Designing a helical minibinder for a mixed hydrophobic and polar site

This site asks a binder to do two kinds of chemistry at once. Its helices expose hydrophobic side chains, which need matching shapes, while the neighboring strands and loops present charges and backbone groups, which are costly to bury without polar partners. The target is a phosphomevalonate dehydratase small subunit-like domain-containing protein from Burkholderiales.

Target sequence: MNRDLPVLRALRSLPDKVVGEALVSNDAISMRYDVDASTGKVVRPSHDLYGQSISGKVLIFKNTKGGVATGWALLNLKSRGTAPIALVCDTTNPVFVQGAALAGLPIMDGFRESPRSAVRTGDVVELDGISGELKVLRRGAGGQ

Starting binder, 80 residues: DDDDDDDRRDRRRLRIYRRLKRELRRKGRRLERIGRQIERAAAKGKNGKELEELLEEFEEKQEELNKLAAKLVRKGFVRR

Backbone model:
């Protein structure tokens, strides 16, 4: 049944648990400038998620762009119901992690194996921030 | 032994983290309400003094939340 589904371990994670559908980007993202807060859609045409909504997803991406306003943007998305349910990054900075904490969003970084290469869009993943594990529970049809 | 001590530290850290998260969530909801008050005031063309007072309160509460979030990150976003 379970084949060689990936299990990855983050170096750092807020100690929260969540299960959700992955949305994978190979780009950096600005929560303030790249995302329409009312829909959760990525609105920058050059972004690889252009036209797709991050709402309710386990968002897996490279890193964030921008500074202090990122926390406010995440909180705004959360209050509008368009925020992702978790953030999985190659790297983070302290300001972005504080923004995730402000918005109550689980966040991980510092993987030895990049989650962007191991996880596909549409996969159902479990983020266990206590252990630091990110598990693919099943592959999605949409991962192509 | 060392395993038992690590477990106790982890449980204590998680308890502190969860308490800070609850506090942050409560204060965050207050900030959201002030933000909506600002949006409504601006939409109605309220005078600048009322809007300035709301913006000042928002900024003060935001700074309080930033400090609390920084503490929560120090307690929770640690090496596994």
């Amino acid at each position: 049944m379970n084949r060689d589904l990936p299990v990855l371990r983050a170096l750092r994670s807020l100690p929260d648990k969540v299960v959700g559908e992955a949305l994978v980007s190979n780009d950096a993202i600005s929560m303030r400038y790249d995302v329409d807060a009312s829909t959760g859609k990525v609105v920058r045409p050059s972004h690889d998620l252009y036209g797709q909504s991050i709402s309710g997803k386990v968002l897996i991406f490279k890193n964030t762009k921008g500074g202090v306003a990122t926390g406010w943007a995440l909180l705004n998305l959360k209050s509008r119901g368009t925020a992702p349910i978790a953030l999985v990054c190659d790297t983070t900075n302290p300001v972005f992690v504080q923004g995730a904490a402000l918005a109550g969003l689980p966040i991980m970084d510092g993987f030895r194996e990049s989650p962007r290469s191991a996880v596909r869009t549409g996969d159902v993943v479990e983020l266990d921030g206590i252990s630091g594990e990110l598990k693919v529970l099943r592959r999605g049809a949409g991962g192509q | 032994d060392d395993d038992d001590d690590d477990d106790r530290r982890d449980r204590r850290r998680l308890r502190i983290y969860r308490r800070l998260k609850r506090e942050l969530r409560r204060k965050g909801r207050r900030l959201e309400r002030i933000g909506r008050q600002i949006e409504r005031a601006a939409a109605k063309g309220k005078n600048g003094k009322e809007l300035e007072e709301l913006l000042e309160e928002f900024e003060e509460k935001q700074e309080e939340l930033n400090k609390l979030a920084a503490k929560l990150v120090r307690k929770g976003f640690v090496r596994r």

All structures here are computed, and each outcome reflects how a prediction model rates the interface, not a measurement.

The binder meets the target with two helices and a C-terminal loop. Each trial changes the best design so far, called the parent, and its changes are carried forward only if the variant comes out ahead.

Trial 1 combines Gln62Trp and Phe77Gln and comes out far behind in the prediction. In the parent, Gln62 on helix 2 rests against target Trp72, while Phe77 in the loop sits in a pocket formed by target Arg12, Ser13, Leu14, Val97, Ile107 and Asp109. The variant cannot be placed reliably on the target. Losing the ring from that pocket is a plausible cause, but the bulky tryptophan may also contribute.

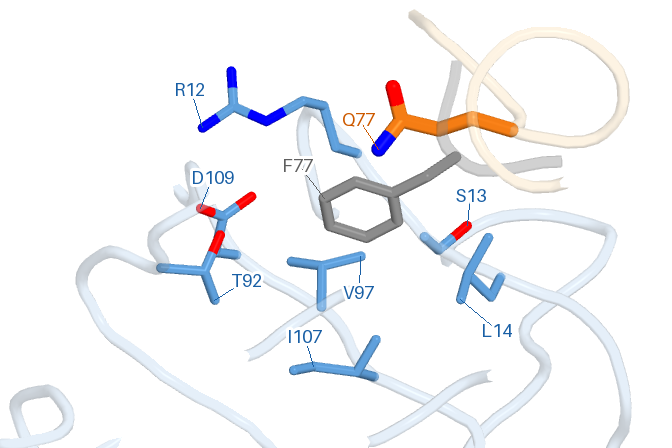
Phe77Gln, with the old side chain gray, the new one orange and target residues, including Leu14, Val97 and Ile107, blue. The close-ups each come from a single predicted structure, whose polar contacts are dashed; the text counts only contacts that most of the models share.

Trial 2, Leu65Val with Phe77Asn, is predicted to impair binding severely. Leu65 on helix 2 normally touches target Leu102, but again the variant has no dependable bound structure. Both trials so far put a polar amide at binder position 77, which suggests, without isolating the effect, that the pocket needs a larger nonpolar surface.

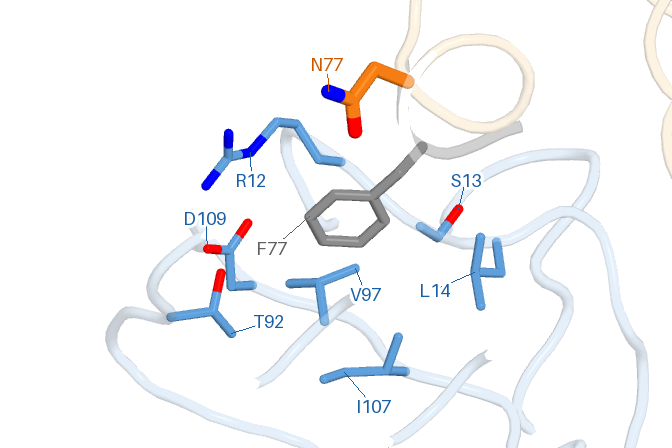
Phe77Asn, overlaid on the parent's pose, with target Leu14, Val97, Ile107 and Asp109.

Trial 3 makes the single change Gln62Lys, which is predicted to improve binding. Both side chains lie against target Trp72, so the contacts do not explain the gain. Lysine can offer an indole ring a long aliphatic stem and a positive charge, either of which might help. Lys62 is carried forward.

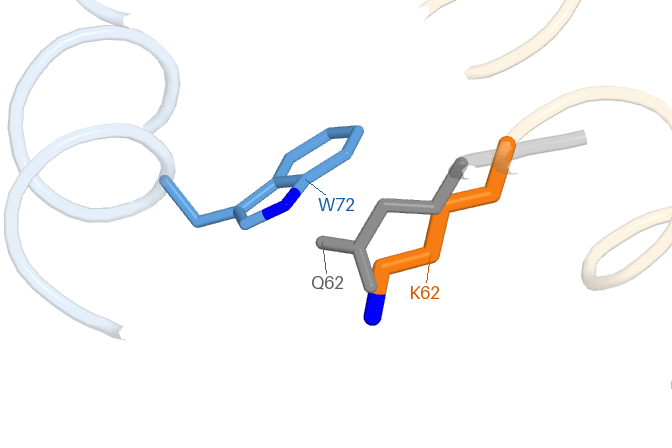
Gln62Lys beside target Trp72.

In trial 4, Leu14Ala and Phe77Tyr together come out behind in the prediction. On helix 1, binder position 14 trades target Pro15 for Ile130. Tyr77 keeps the pocket contacts, reaches target Thr92 and hydrogen-bonds to the backbone and side chain of target Asp109. Meanwhile target Asp16 loses binder Tyr17 and gains a salt bridge with binder Arg18. The rearrangement along helix 1 may outweigh the new hydrogen bonds, though neither change can be blamed alone.

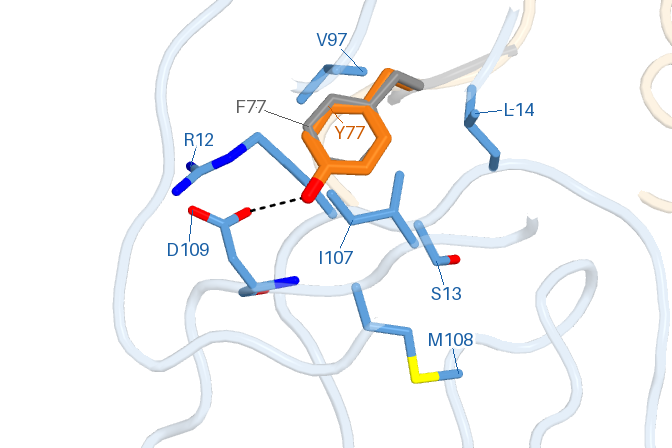
Phe77Tyr among target Leu14, Val97, Ile107 and Asp109.

Trial 6's numbering aside, the parent is still the Lys62 design when trial 5 introduces Ala69Asn and Arg80His, a pair predicted to impair binding. Ala69 on helix 2 only grazes the target, whereas asparagine hydrogen-bonds to the backbone of target Gln98. At the binder's tip, histidine keeps arginine's hydrogen bonds to target Leu11 and Ser13, but bonds to the backbone of Ser131 instead of Gly129. Binder Lys62 also leaves target Trp72, perhaps because the larger residue at 69 nudges the helix.

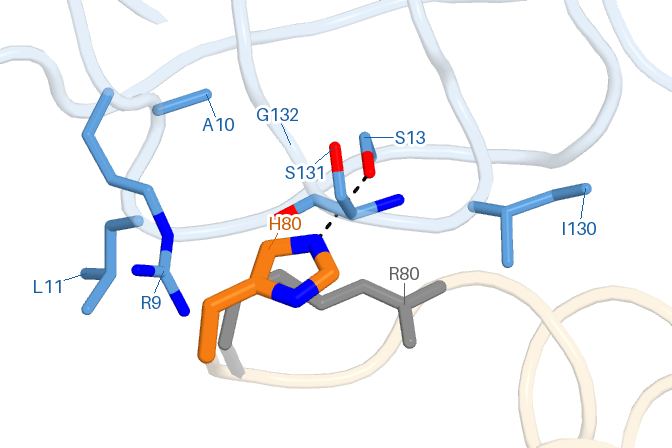
Arg80His near target Leu11, Ser13, Ser131 and Gly132.

Trial 6 pairs Gly76Thr with Phe77Tyr and comes out ahead in the prediction. Position 76, at the end of helix 2, only brushes target Ser13, Leu14 and Pro15 before and after. Tyr77 again fills the pocket and hydrogen-bonds to target Asp109, a sensible arrangement for a ring tipped with a hydroxyl. Binder Asp10 now reaches target Ile130, and binder Arg13 reaches target Ser13 and Pro15. Given trial 4, the benefit cannot be assigned to tyrosine alone. Both changes enter the parent.

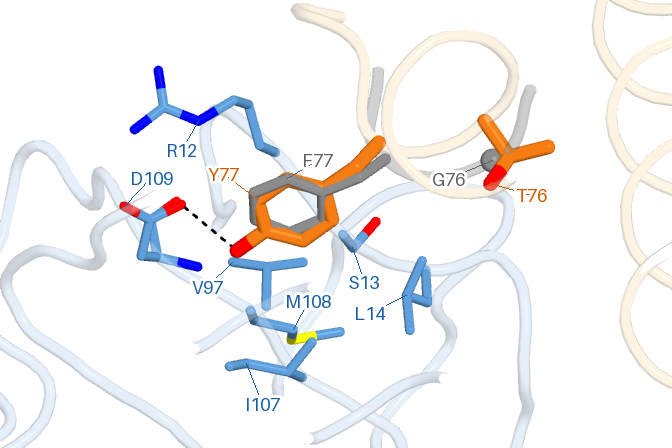
Phe77Tyr and Gly76Thr with target Ser13, Leu14, Val97 and Asp109.

With Leu14Gln and Leu65Val, trial 7 leaves predicted binding about unchanged. Binder Gln14 keeps target Ile130 but gives up Pro15, while Val65 keeps target Leu102 and adds Trp72. Binder Arg79 also drifts near the like charge of target Arg12. Small gains and losses may cancel. Valine's acceptability here points further toward position 77 as the trouble in trial 2.

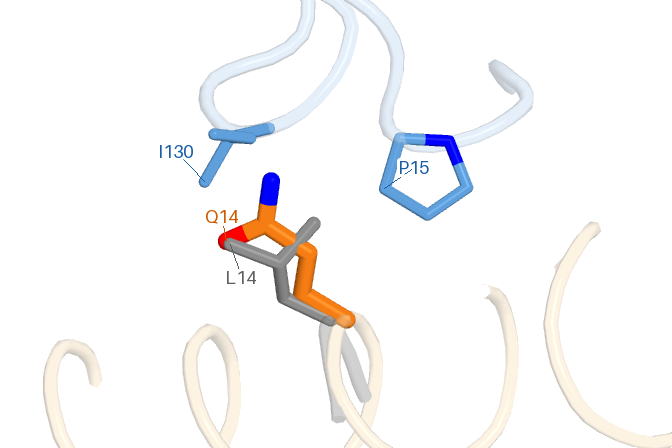
Leu14Gln beside target Pro15 and Ile130.

Trial 8 brings Leu14Ala and Gly28Leu, and the pair is predicted to improve binding. Binder Ala14 retains target Ile130 and loses Pro15. Farther along helix 1, Gly28 has no lasting contact, but leucine reaches target Leu75, and binder Leu72 also settles against target Ala101. Added hydrophobic burial is the likeliest explanation, and leucine generally suits a helix better than glycine, although the changes are not separated. Both are kept, so the parent now holds both changes from trial 4 in a different context.

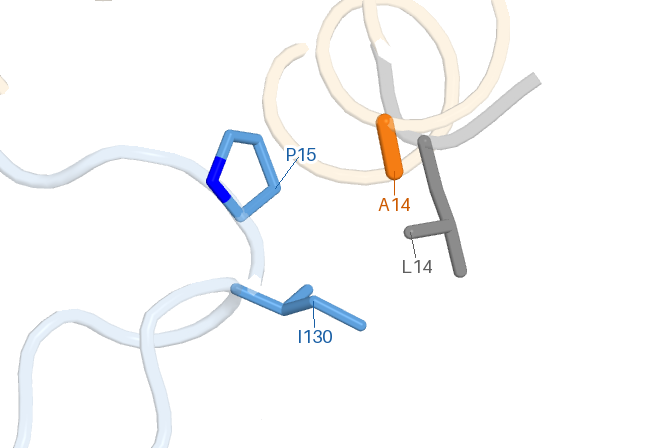
Leu14Ala beside target Pro15 and Ile130.

Asn66Leu and Tyr77Leu put trial 9 behind in the prediction. On helix 2, Asn66 both touches and hydrogen-bonds to target Trp72, and leucine preserves only the touch. Leu77 still meets target Arg12, Ser13 and Leu14, but no longer Val97, Ile107 or Asp109. Binder Arg13 loses contacts as well. Both changes remove hydrogen bonds, and the partly vacated pocket suggests that hydrophobicity cannot substitute for reach and shape.

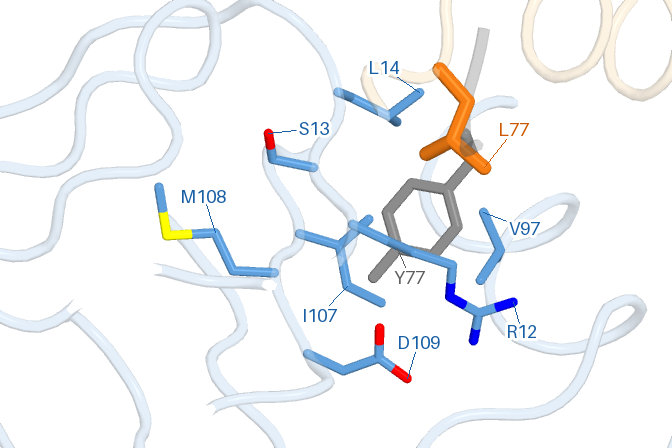
Tyr77Leu among target Leu14, Val97, Ile107 and Asp109.

Trial 10 tests Leu65Ile alone and comes out level in the prediction. Leucine spans target Trp72 and Leu102, whereas isoleucine, which branches nearer the backbone, touches only Trp72. Binder Leu28 shifts from target Leu75 to Trp72. This hydrophobic patch seems to accept more than one packing arrangement.

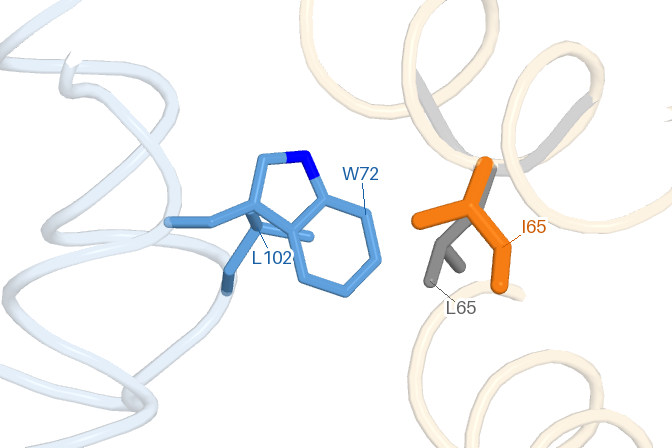
Leu65Ile with target Trp72 and Leu102.

In trial 11, Lys21Gln and Arg79Pro make little difference to predicted binding. Position 21 on helix 1 exchanges a salt bridge with target Asp16 for a hydrogen bond to the backbone of target Ala101. Binder Arg18 takes over the salt bridge, which may compensate, and binder Tyr17 moves its hydrogen bond from target Asp16 to the Pro15 backbone. In the loop, Pro79 keeps arginine's contact with target Leu11 and adds Arg12.

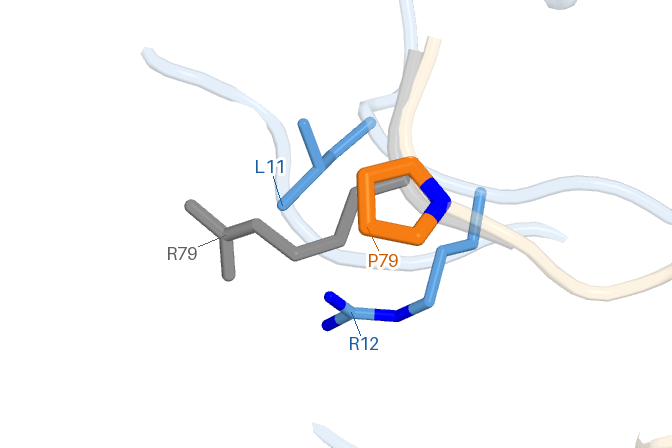
Arg79Pro next to target Leu11 and Arg12.

Trial 12, Leu72Ile with Arg79Pro, is predicted to bind about as well as the parent. Isoleucine on helix 2 meets target Ala101 just as leucine does, and proline stays against target Leu11. Binder Leu24 loses target Ala101 while binder Thr76 gains target Pro15. Each changed position keeps its partner, which fits the even result.

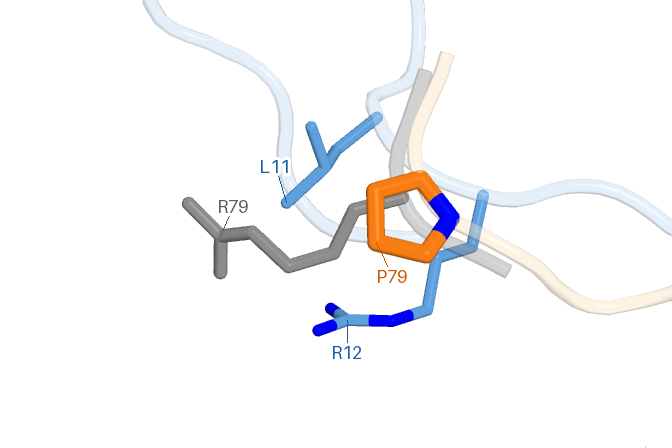
Arg79Pro with target Leu11 and Arg12.

Trial 13 joins Arg22Lys to Leu65Ile, and predicted binding holds steady. Neither residue at position 22 on helix 1 makes a persistent target contact, and the positive charge is conserved. Ile65 again releases target Leu102, with binder Leu28 turning toward target Trp72, essentially repeating trial 10.

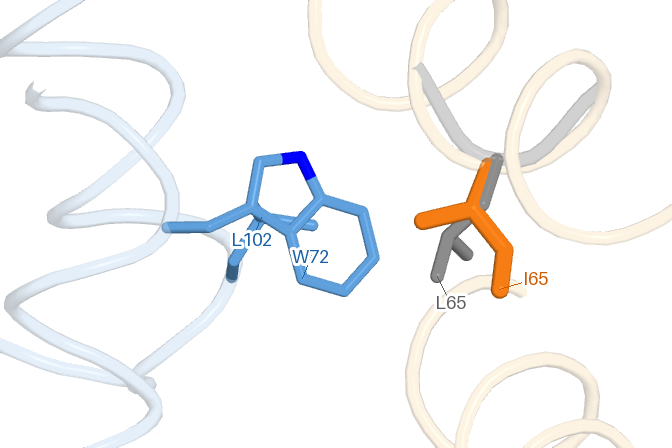
Leu65Ile beside target Trp72 and Leu102.

Lys21Met, the only change in trial 14, has no appreciable effect in the prediction. The salt bridge to target Asp16 disappears, and methionine lies against target Ala101 instead. Either the nonpolar contact repays the loss or the bridge is worth little, as is common for charge pairs exposed to water.

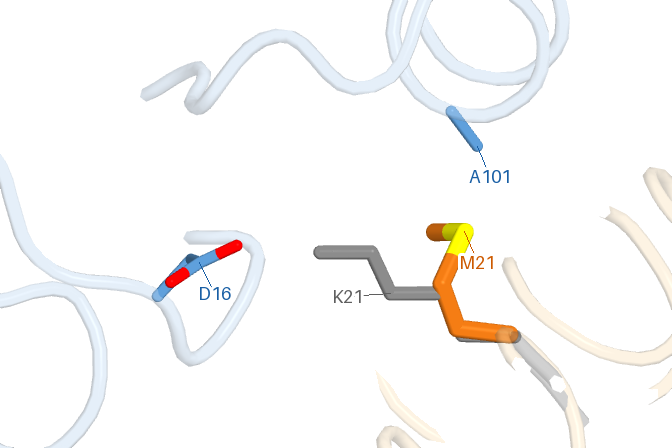
Lys21Met with target Asp16 and Ala101.

Trial 15 combines Glu23Gln and Leu65Ile and draws level with the parent in the prediction. Position 23 on helix 1 has no regular target partner, with or without its charge. Ile65 and binder Leu28 repack around target Trp72 as before, and a new touch between binder Ala14 and target Pro15 brings no evident advantage.

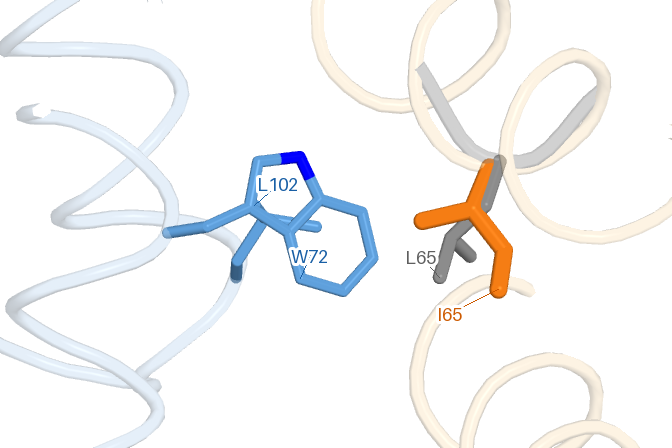
Leu65Ile near target Trp72 and Leu102.

Trial 16 takes Arg79Pro by itself, and predicted binding stays about the same. Proline keeps target Leu11 and adds Arg12. Since it removes a charge and restricts the backbone at no apparent cost, arginine's charge is probably not what this loop position contributes.

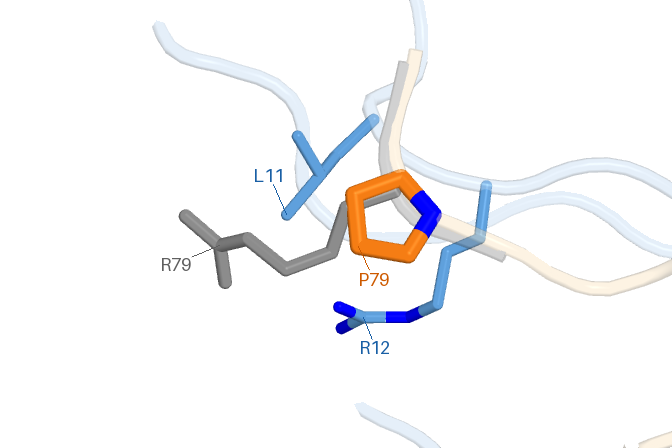
Arg79Pro against target Leu11 and Arg12.

In trial 17, Lys21Gln and Glu52Lys come out neither ahead nor behind in the prediction. As in trial 11, Gln21 turns to the backbone of target Ala101 and binder Arg18 inherits the salt bridge with target Asp16. Position 52 on helix 2 makes no sustained target contact with either charge, which may be why the reversal is tolerated.

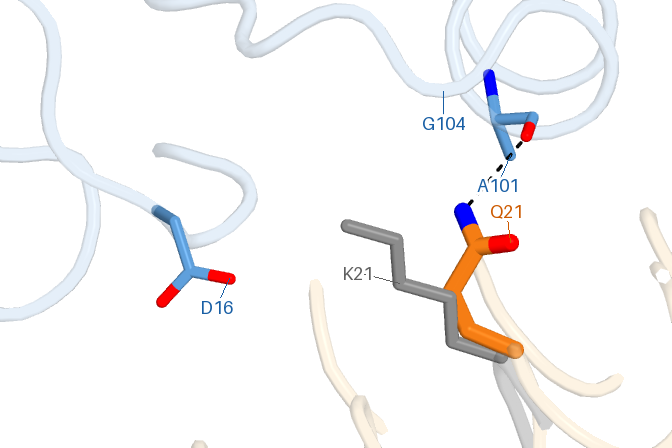
Lys21Gln with target Asp16, Ala101 and Gly104.

Trial 18 introduces Leu65Asn and Arg80Met, which are predicted to impair binding. Polar Asn65 loses target Trp72 and scarcely reaches Leu102. Arg80, despite lying near the positive target Arg9, hydrogen-bonds to the backbones of target Leu11 and Ser131, whereas Met80 has no stable contact. Even the main-chain bond to Leu11 goes, although methionine has the atoms to make it. Either the thinned hydrophobic patch or the released tip could account for the result.

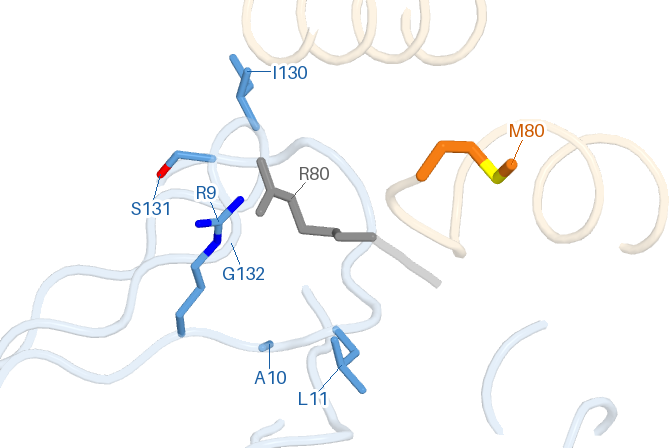
Arg80Met near target Arg9, Leu11 and Ser131.

With Lys62Ile and Ala69Gly, trial 19 comes out behind in the prediction. Ile62 fails to hold lysine's contact with target Trp72. Ala69 rests on target Gln98 and Leu102, while glycine merely skims Gln98 and may loosen the helix. Target Trp72 also loses its contact with binder Leu65 and its hydrogen bond to binder Asn66, suggesting that this whole stretch of helix 2 sits less snugly.

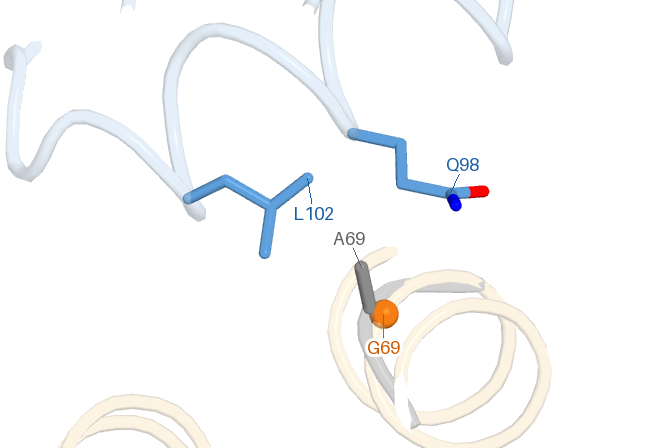
Ala69Gly beside target Gln98 and Leu102.

The best design overall is the one from trial 8, which comes out far ahead of the start in the prediction. It carries Leu14Ala, Gly28Leu, Gln62Lys, Gly76Thr and Phe77Tyr.

Final sequence: DDDDDDDRRDRRRARIYRRLKRELRRKLRRLERIGRQIERAAAKGKNGKELEELLEEFEEKKEELNKLAAKLVRKTYVRR

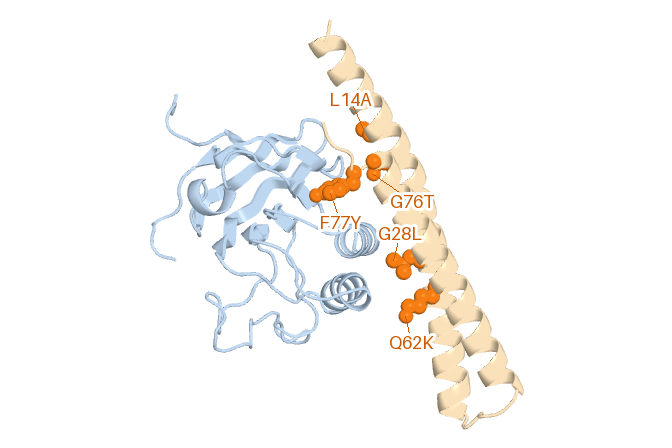
The whole final complex, with the target pale blue, the binder pale orange and side chains that differ from the start as orange spheres.

Most changes come in pairs, so the preferences of single positions are largely inferences. The predictions favor an aromatic ring at binder position 77, filling the pocket around target Leu14, Val97 and Ile107, with tyrosine also able to bond to Asp109. They favor surrounding target Trp72 with binder Lys62, a hydrogen-bonding Asn66 and an aliphatic residue at 65, where leucine, isoleucine and valine all serve. Binder leucines 24, 28, 31 and 72, with Ala69 and Val73, cover the target's helices, while binder Arg13 and Arg80 hydrogen-bond to its exposed backbone.

Binder positions 21 and 79 tolerate quite different side chains, and the changes tried at 22, 23 and 52 appear neutral. The predictions disfavor variants with an amide or leucine at 77, asparagine or glycine at 69, isoleucine or tryptophan at 62, leucine at 66, asparagine at 65, or histidine or methionine at 80. What they reward is a filled aromatic pocket and a well-covered hydrophobic patch, with the hydrogen bonds around both left intact.